# Mutating an antibody Fv against alkylmercury lyase

The target is alkylmercury lyase from Actinomycetes: MEIELAVVPDCPNAEAARQVLRQALAEIELDGAALVTRVVSSEAEAREIGFVGSPSIRFNGQDPFVEPGQQVGLSCRMYRTPAGLRGVPGVQAVRQALLDALTAESP

The starting Fv, numbered sequentially along each chain: VH: EVQLLESGGGLVQPGGSLRLSCAASGFTVSDVAMNWVRQAPGKGLEWVSSIFSEEGETYYADSVKGRFTISRDNSKNTLYLQMNSLRAEDTAVYYCAGDPNRDEVDVWGQGTTVTVSS VL: DIQMTQSPSSLSASVGDRVTITCRSSQRIGTYLNWYQQKPGKAPKLLIAVASNLLSGVPSRFRGSGSETDFTLTISGLQPEDSATYYCQQVKDDVHTFGGGTKVEIK

The two are predicted to dock like this:
Amino acid sequence: MEIELAVVPDCPNAEAARQVLRQALAEIELDGAALVTRVVSSEAEAREIGFVGSPSIRFNGQDPFVEPGQQVGLSCRMYRTPAGLRGVPGVQAVRQALLDALTAESP
Amino acid sequence: EVQLLESGGGLVQPGGSLRLSCAASGFTVSDVAMNWVRQAPGKGLEWVSSIFSEEGETYYADSVKGRFTISRDNSKNTLYLQMNSLRAEDTAVYYCAGDPNRDEVDVWGQGTTVTVSS
Amino acid sequence: DIQMTQSPSSLSASVGDRVTITCRSSQRIGTYLNWYQQKPGKAPKLLIAVASNLLSGVPSRFRGSGSETDFTLTISGLQPEDSATYYCQQVKDDVHTFGGGTKVEIK
Repeated sequence: MEIELAVVPDCPNAEAARQVLRQALAEIELDGAALVTRVVSSEAEAREIGFVGSPSIRFNGQDPFVEPGQQVGLSCRMYRTPAGLRGVPGVQAVRQALLDALTAESP
Repeated sequence: EVQLLESGGGLVQPGGSLRLSCAASGFTVSDVAMNWVRQAPGKGLEWVSSIFSEEGETYYADSVKGRFTISRDNSKNTLYLQMNSLRAEDTAVYYCAGDPNRDEVDVWGQGTTVTVSS
Repeated sequence: DIQMTQSPSSLSASVGDRVTITCRSSQRIGTYLNWYQQKPGKAPKLLIAVASNLLSGVPSRFRGSGSETDFTLTISGLQPEDSATYYCQQVKDDVHTFGGGTKVEIK
């Protein structure tokens, strides 16, 4: 499982996203998993990797939270959570996306 | 069309109870976080209570905790606020509100007035 | 409880002016801040979520900025329909405190 946090420089939500990821990993007993942070600083890089805003969480190169109509860019991103709009996804959503990615790796 | 309609306001004596209702149409009340927000005459907005989408965790302002209960009935697509042990400072217009849906538009009712007076 | 101090309490400005409203929280709240507009006799309307993200249909003359404790709502090119009271709201954790409001009047 490759786990990547993609952010723009000085993203105010980067640490919050990292904390949500670590909590989700801990809840499924993968708290030792490596987390790679990628800084996306150009529109060209954003297009290359399909970056739709900061922060993005990617499992095996795929962002499980991309919605239809979202555009590639260096903007700040909103997530729908049970509590409302936030700058990071909810822990349960991240946990479920992790579980789904692990299942997709299984034979 | 997305709408919220509050009802159940009125005049009540201190220590009394009221139950506010908020009927939703055009969306499902469990799909977004739902809120009660009040505004005393000539004053600013005060958050009262929230019920989150999905599992429906509930939260309350300190000023109403233990006296008010937020709930929803998904079969009637309706949000409620049970208000007990009412005080004069609970006098306000009470709004129900739904957090932004997938179109990034929030929805509010027109408000229902609660007056707590001897 | 997280306290929200909003200033000024009121202001008067001309059409075309740039106006600035500030909101300060007593605790660090990341980007967990909303801005609302309320016109007399009407329910509030959410303008900005996640400190800086405009909601659908909100004019681009509105801009939110800041994080953690200091937040700003800016209206560039004030219009007659912007005459309203503006509220910030923190939405960190389980308590969702509003600021005291700023009444914006057109001269």

All structures and binding effects here are computer predictions, not laboratory measurements.

## 1. Heavy-chain R102M and light-chain A49F

Q: What do heavy-chain R102M and light-chain A49F do together?

A: Computed binding goes down sharply. In CDR-H3, Met102 trades arginine's backbone hydrogen bond to target Arg80 for contact with Met78. Framework Phe49 also reaches Met78, beyond alanine's contact with target Leu85. Heavy-chain Pro100 loses Leu85 and light-chain Asn53 loses Cys76 and Met78, suggesting crowding.

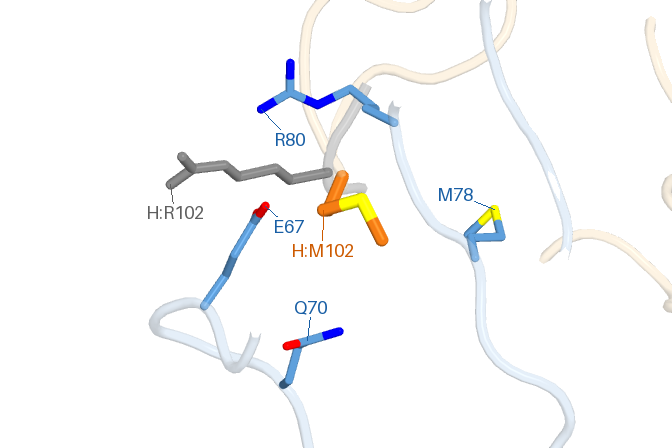
Heavy-chain R102M near target Met78 and Arg80, with the old binder overlaid on the new pose: old side chain gray, new orange, target residues blue. The close-ups each come from a single predicted structure, whose polar contacts are dashed; the text goes by what most predictions agree on, which may be fewer bonds.

## 2. Heavy-chain D99I

Q: How does heavy-chain D99I, in CDR-H3, fare?

A: Computed binding is essentially unchanged, so the starting design remains the parent sequence. Asp99 only grazes target Ala83 and Gly84, whereas isoleucine rests against Leu85. However, heavy-chain Pro100 loses Leu85 and Arg102 stops leaning on target Arg80, so gains and losses may cancel.

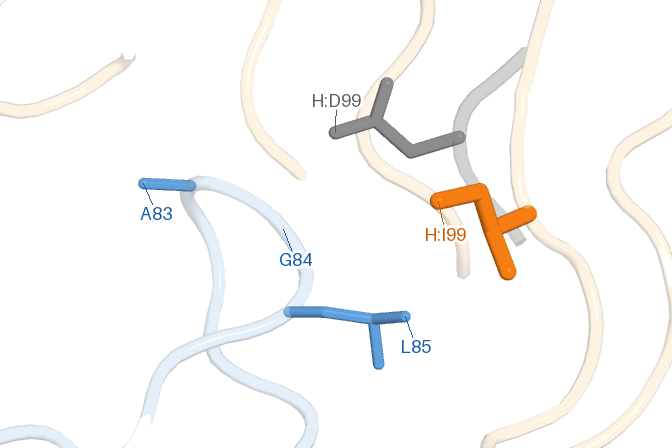
Heavy-chain D99I beside target Ala83, Gly84 and Leu85.

## 3. Heavy-chain N101L and light-chain N53V

Q: What if heavy-chain N101L is paired with light-chain N53V?

A: The pair is predicted to destabilize the complex. Leu101 keeps asparagine's backbone hydrogen bond to target Arg80. In CDR-L2, Val53 touches target Cys76 and Met78 but cannot make asparagine's hydrogen bond to the Cys76 backbone. Heavy-chain Arg102 also loses its packing against Arg80. Either mutation could be responsible.

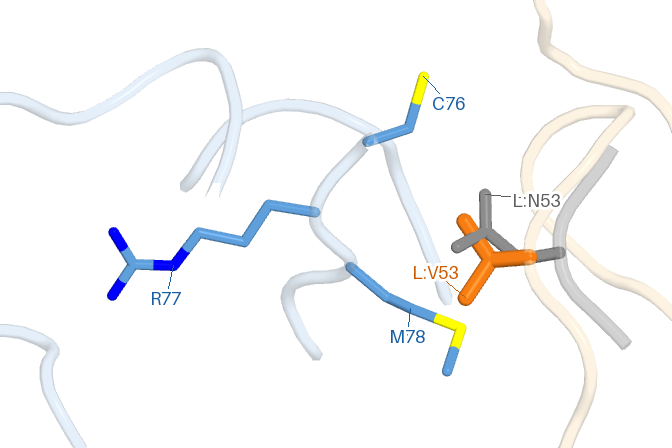
Light-chain N53V beside target Cys76, Arg77 and Met78.

## 4. Light-chain Y32D

Q: What does light-chain Y32D do in CDR-L1?

A: Computed binding goes up, and this variant becomes the parent sequence. Tyr32 lies against target Arg86; aspartate keeps that contact and adds a hydrogen bond to the Gly87 backbone. A small acidic side chain plausibly suits a loop offering a backbone donor beside a positive charge.

Other contacts shift too. Light-chain Ser67 and Glu68 replace Thr31 against target Pro12, light-chain Asn53 loses its hydrogen bond to Cys76, and heavy-chain Arg102 eases away from Arg80.

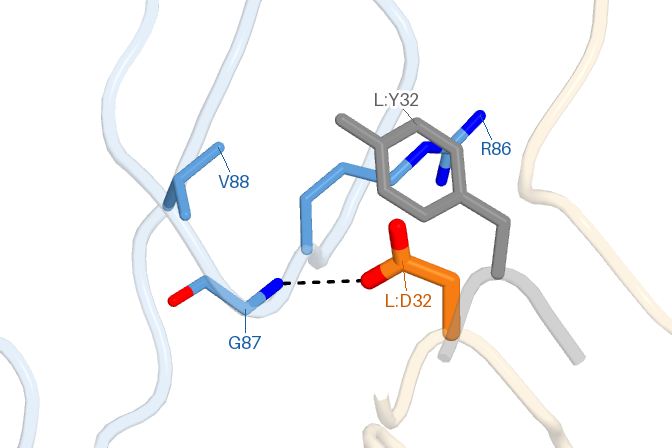
Light-chain Y32D beside target Arg86, Gly87 and Val88.

## 5. Heavy-chain P100I

Q: How does the complex respond to heavy-chain P100I?

A: It is predicted to become less stable. In the parent sequence, Pro100 touches target Leu85 and its backbone hydrogen-bonds to Arg80. Isoleucine loses both interactions, although neighboring Asn101 gains contact with Arg80. Proline's rigid ring may hold CDR-H3 in a shape that fits here.

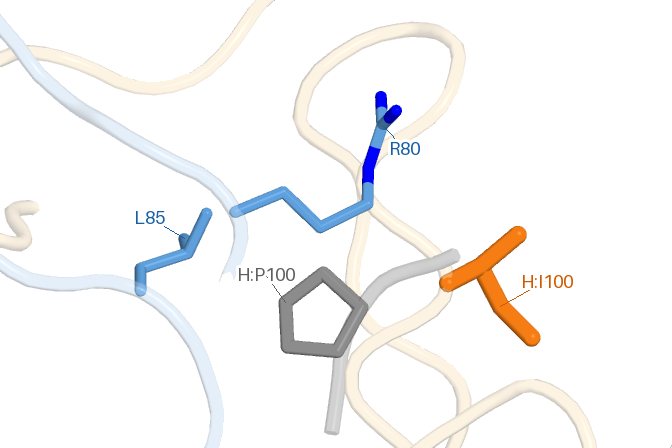
Heavy-chain P100I with target Arg80 and Leu85.

## 6. Heavy-chain F52D and N101T

Q: What comes of combining heavy-chain F52D and N101T?

A: Computed binding holds about level, and neither mutation is kept. In CDR-H2, Asp52 touches target Pro82 and Ala83 just as phenylalanine does. Thr101 makes a backbone hydrogen bond to target Arg80, which Asn101 only brushes in this parent sequence. The ring may be dispensable, or the mutations may offset each other.

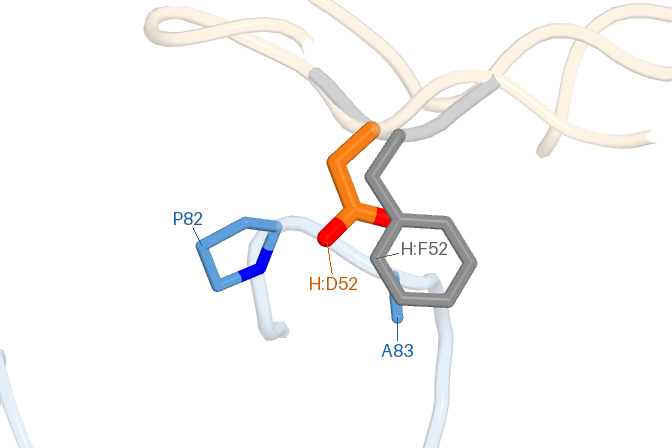
Heavy-chain F52D beside target Pro82 and Ala83.

## 7. Light-chain A49M

Q: What is the effect of light-chain A49M?

A: Computed binding goes down. Methionine keeps alanine's contact with target Leu85 and extends to Met78, but heavy-chain Pro100 loses both Leu85 and its hydrogen bond to Arg80. Heavy-chain Arg102 gains a salt bridge with target Glu67 while approaching the like-charged Arg80. As with phenylalanine, the extra bulk seems to displace a neighbor.

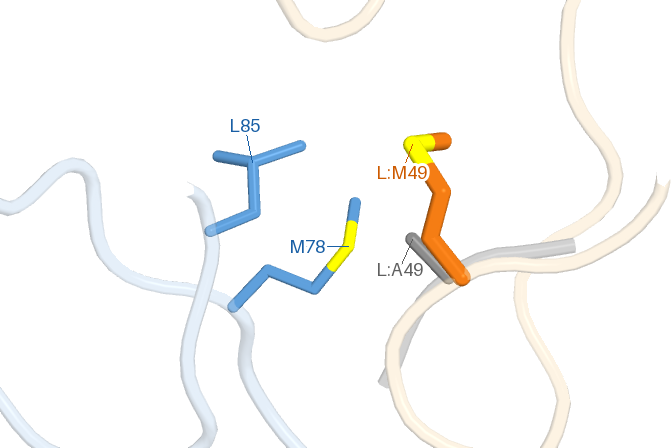
Light-chain A49M with target Met78 and Leu85.

## 8. Heavy-chain D103R and light-chain K92T

Q: How do heavy-chain D103R and light-chain K92T fare in the CDR3 loops?

A: Together they are predicted to destabilize the complex. Arg103 reaches target Met78, where aspartate has no lasting contact, and Thr92 gives up lysine's faint touch on target Ala16. Heavy-chain Pro100 loses its hydrogen bond to Arg80, while Arg102 sits close to that target arginine. Charge repulsion may contribute.

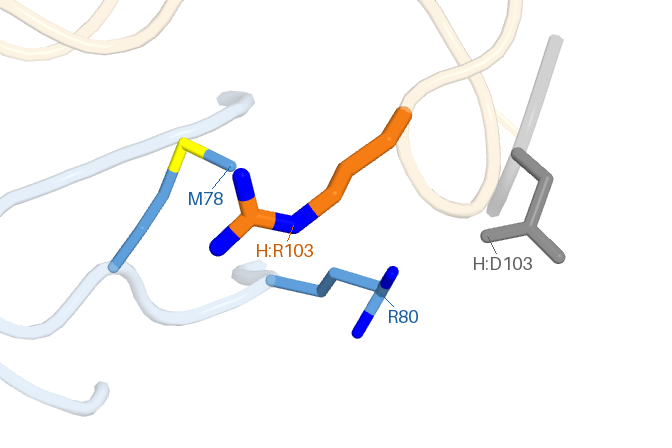
Heavy-chain D103R near target Met78 and Arg80, with the old binder overlaid on the new pose.

## 9. Light-chain S52W

Q: What happens with light-chain S52W, in CDR-L2?

A: Down goes computed binding. Serine hardly reaches target Cys76, while tryptophan settles against it with no other contact lost. The contacts do not explain the drop.

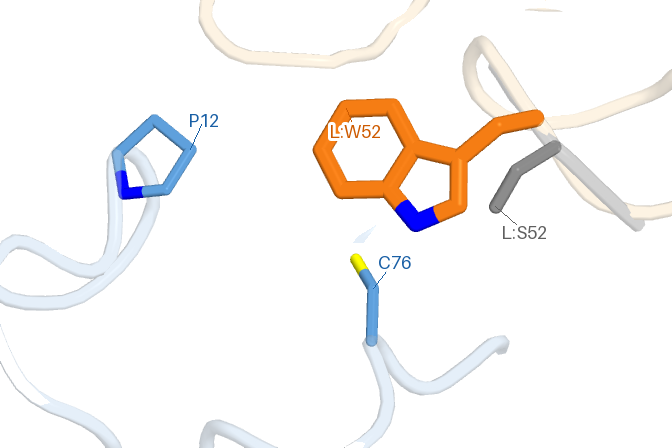
Light-chain S52W with target Pro12 and Cys76.

## 10. Heavy-chain E54R and light-chain N53V

Q: What does heavy-chain E54R do alongside light-chain N53V?

A: This combination is predicted to destabilize the complex. In CDR-H2, Arg54 drops glutamate's faint contacts with target Pro82 and Gln92. Val53 touches target Met78, as asparagine does. Elsewhere in the light chain, Asp32 loses its hydrogen bond to Gly87, Val50 shifts from Leu85 to Gly87, and Thr31 replaces Glu68 at Pro12.

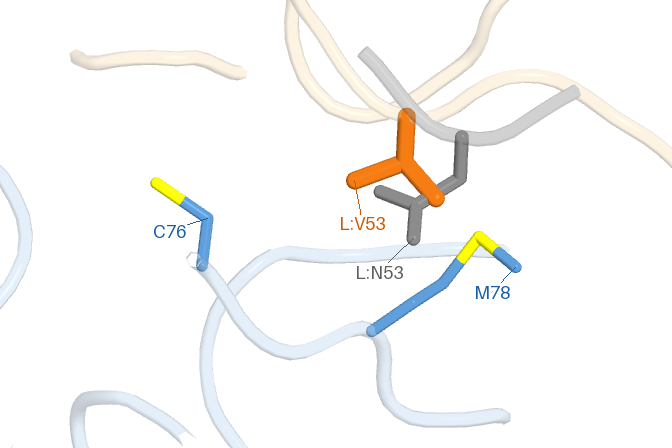
Light-chain N53V beside target Cys76 and Met78.

## 11. Heavy-chain E54D and light-chain A49I

Q: What follows from heavy-chain E54D with light-chain A49I?

A: Computed binding goes down steeply. Asp54 still skims target Pro82 but no longer Gln92. Ile49 adds target Met78 to alanine's Leu85 contact, while light-chain Val50 loses Leu85 and Glu68 loses Pro12. Crowding at position 49 would fit the earlier variants, though E54D may share the blame.

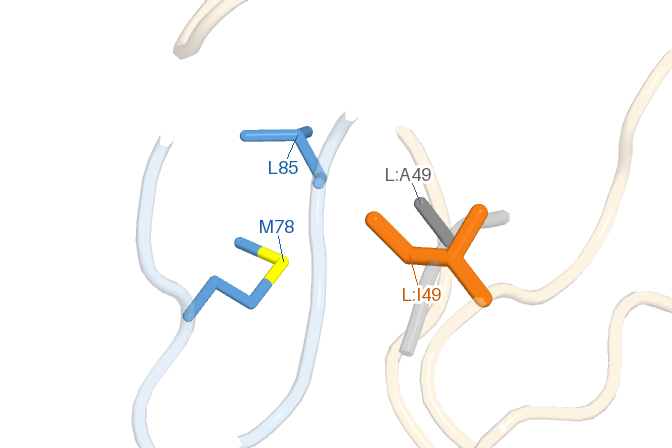
Light-chain A49I with target Met78 and Leu85.

## 12. Light-chain N53L

Q: What does light-chain N53L do by itself?

A: It is predicted to destabilize the complex. Leucine meets target Met78 as asparagine does, but light-chain Asp32 loses its hydrogen bond to Gly87, Val50 loses Leu85, and Glu68 yields Pro12 to Thr31. The same losses appear in variant 10, so an aliphatic side chain here may nudge the light chain out of position.

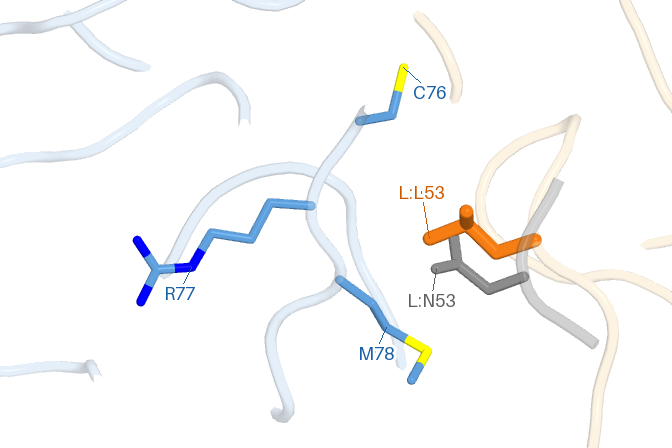
Light-chain N53L beside target Cys76, Arg77 and Met78.

## 13. Light-chain V91W

Q: How does light-chain V91W, in CDR-L3, affect the complex?

A: Computed binding goes down by a wide margin. Val91 nestles against target Arg86 and hydrogen-bonds to it through the backbone. Tryptophan may simply be too large, but this variant's placement is too uncertain to describe its contacts.

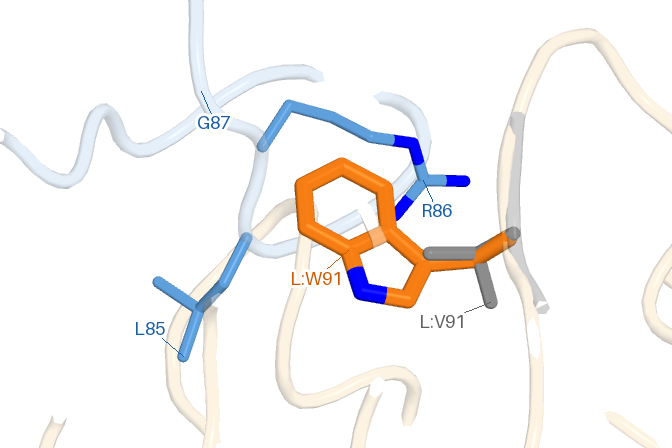
Light-chain V91W overlaid on the earlier design's pose, near target Leu85, Arg86 and Gly87.

## 14. Heavy-chain F52Y and light-chain G30P

Q: What do heavy-chain F52Y and light-chain G30P bring?

A: Computed binding scarcely moves, and the parent sequence stays. Tyr52 preserves phenylalanine's contacts with target Pro82 and Ala83. In CDR-L1, Pro30 rests on target Pro12, which glycine only brushes. Possibly offsetting this, light-chain Glu68 loses Pro12 and heavy-chain Pro100 loses its hydrogen bond to Arg80.

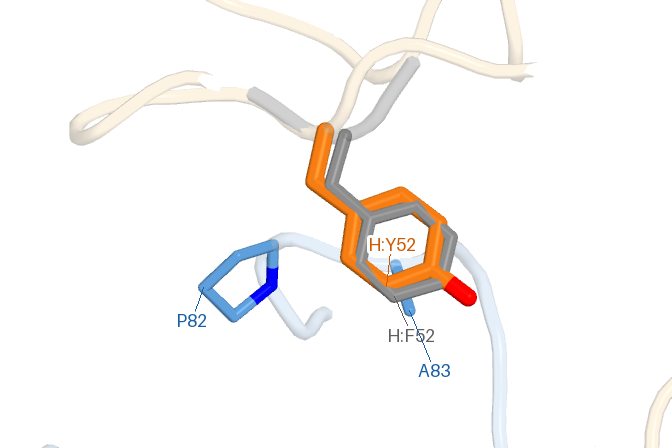
Heavy-chain F52Y beside target Pro82 and Ala83.

## 15. Heavy-chain R102W and light-chain G30D

Q: What results from heavy-chain R102W plus light-chain G30D?

A: The predicted effect is a less stable complex. Trp102 lies against target Glu67 and Arg80, where arginine makes only glancing contact with Arg80. Asp30, like glycine, merely skirts target Pro12 and Asn13. The hydrogen bonds from heavy-chain Pro100 to Arg80 and light-chain Asp32 to Gly87 both disappear, perhaps outweighing the added packing.

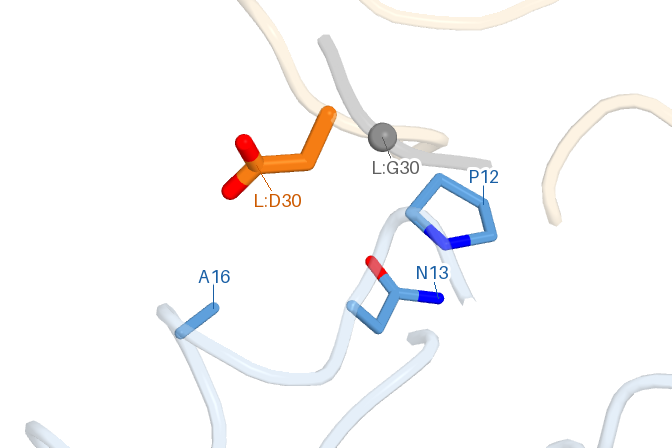
Light-chain G30D near target Pro12, Asn13 and Ala16.

## 16. Light-chain S52F and N53H

Q: How do the adjacent light-chain mutations S52F and N53H fare?

A: They are predicted to stabilize the complex, and both join the parent sequence. Phe52 rests against target Cys76, which serine hardly reaches, and His53 keeps asparagine's contact with Met78. No contacts are lost elsewhere. Phenylalanine may fit better than the bulkier tryptophan, and histidine stays polar where valine and leucine do not, but neither mutation is tested alone.

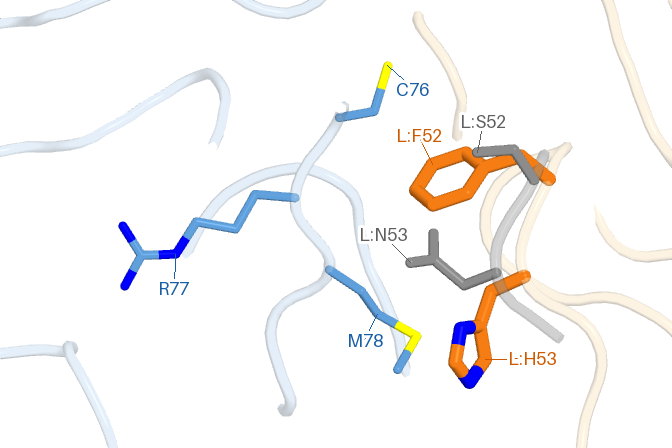
Light-chain S52F and N53H beside target Cys76, Arg77 and Met78.

## What this target wants

The best design carries light-chain Y32D, S52F and N53H. Its modelled interface is confident, and its computed binding is far above the starting design's.

Its sequence: VH: EVQLLESGGGLVQPGGSLRLSCAASGFTVSDVAMNWVRQAPGKGLEWVSSIFSEEGETYYADSVKGRFTISRDNSKNTLYLQMNSLRAEDTAVYYCAGDPNRDEVDVWGQGTTVTVSS VL: DIQMTQSPSSLSASVGDRVTITCRSSQRIGTDLNWYQQKPGKAPKLLIAVAFHLLSGVPSRFRGSGSETDFTLTISGLQPEDSATYYCQQVKDDVHTFGGGTKVEIK

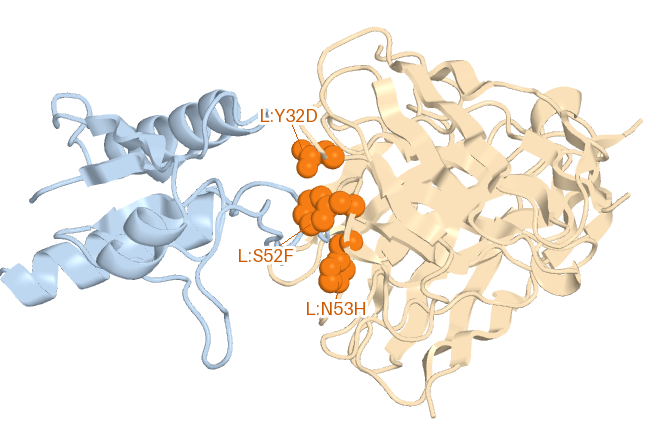
The final complex, with the target pale blue, the binder pale orange and side chains that differ from the start as orange spheres.

The interface centers on the target loop from Cys76 to Gly87. In the light chain, the predictions favor a short hydrogen-bond acceptor, Asp32, at the Gly87 backbone, and the paired rings of Phe52 and His53 at Cys76 and Met78. They favor keeping Ala49 small beside Leu85 and Val91 compact beside Arg86, with Val50 touching both those target residues and Met78. Thr31 hydrogen-bonds to target Asn13, while Ser67 and Glu68 meet Pro12.

In the heavy chain, the predictions favor rigid Pro100 against target Leu85, with its backbone and that of Asn101 bonding to Arg80. Ala33, Phe52 and Ser53 hold target Pro82 and Ala83, and position 52 appears tolerant, at least in paired mutations.

The predictions disfavor bulk at light-chain 49, tryptophan at light-chain 52 or 91, and aliphatic residues at light-chain 53. Extra hydrophobic contact is not enough to raise computed binding here, especially when it dislodges existing packing or hydrogen bonds to Arg80 and Gly87.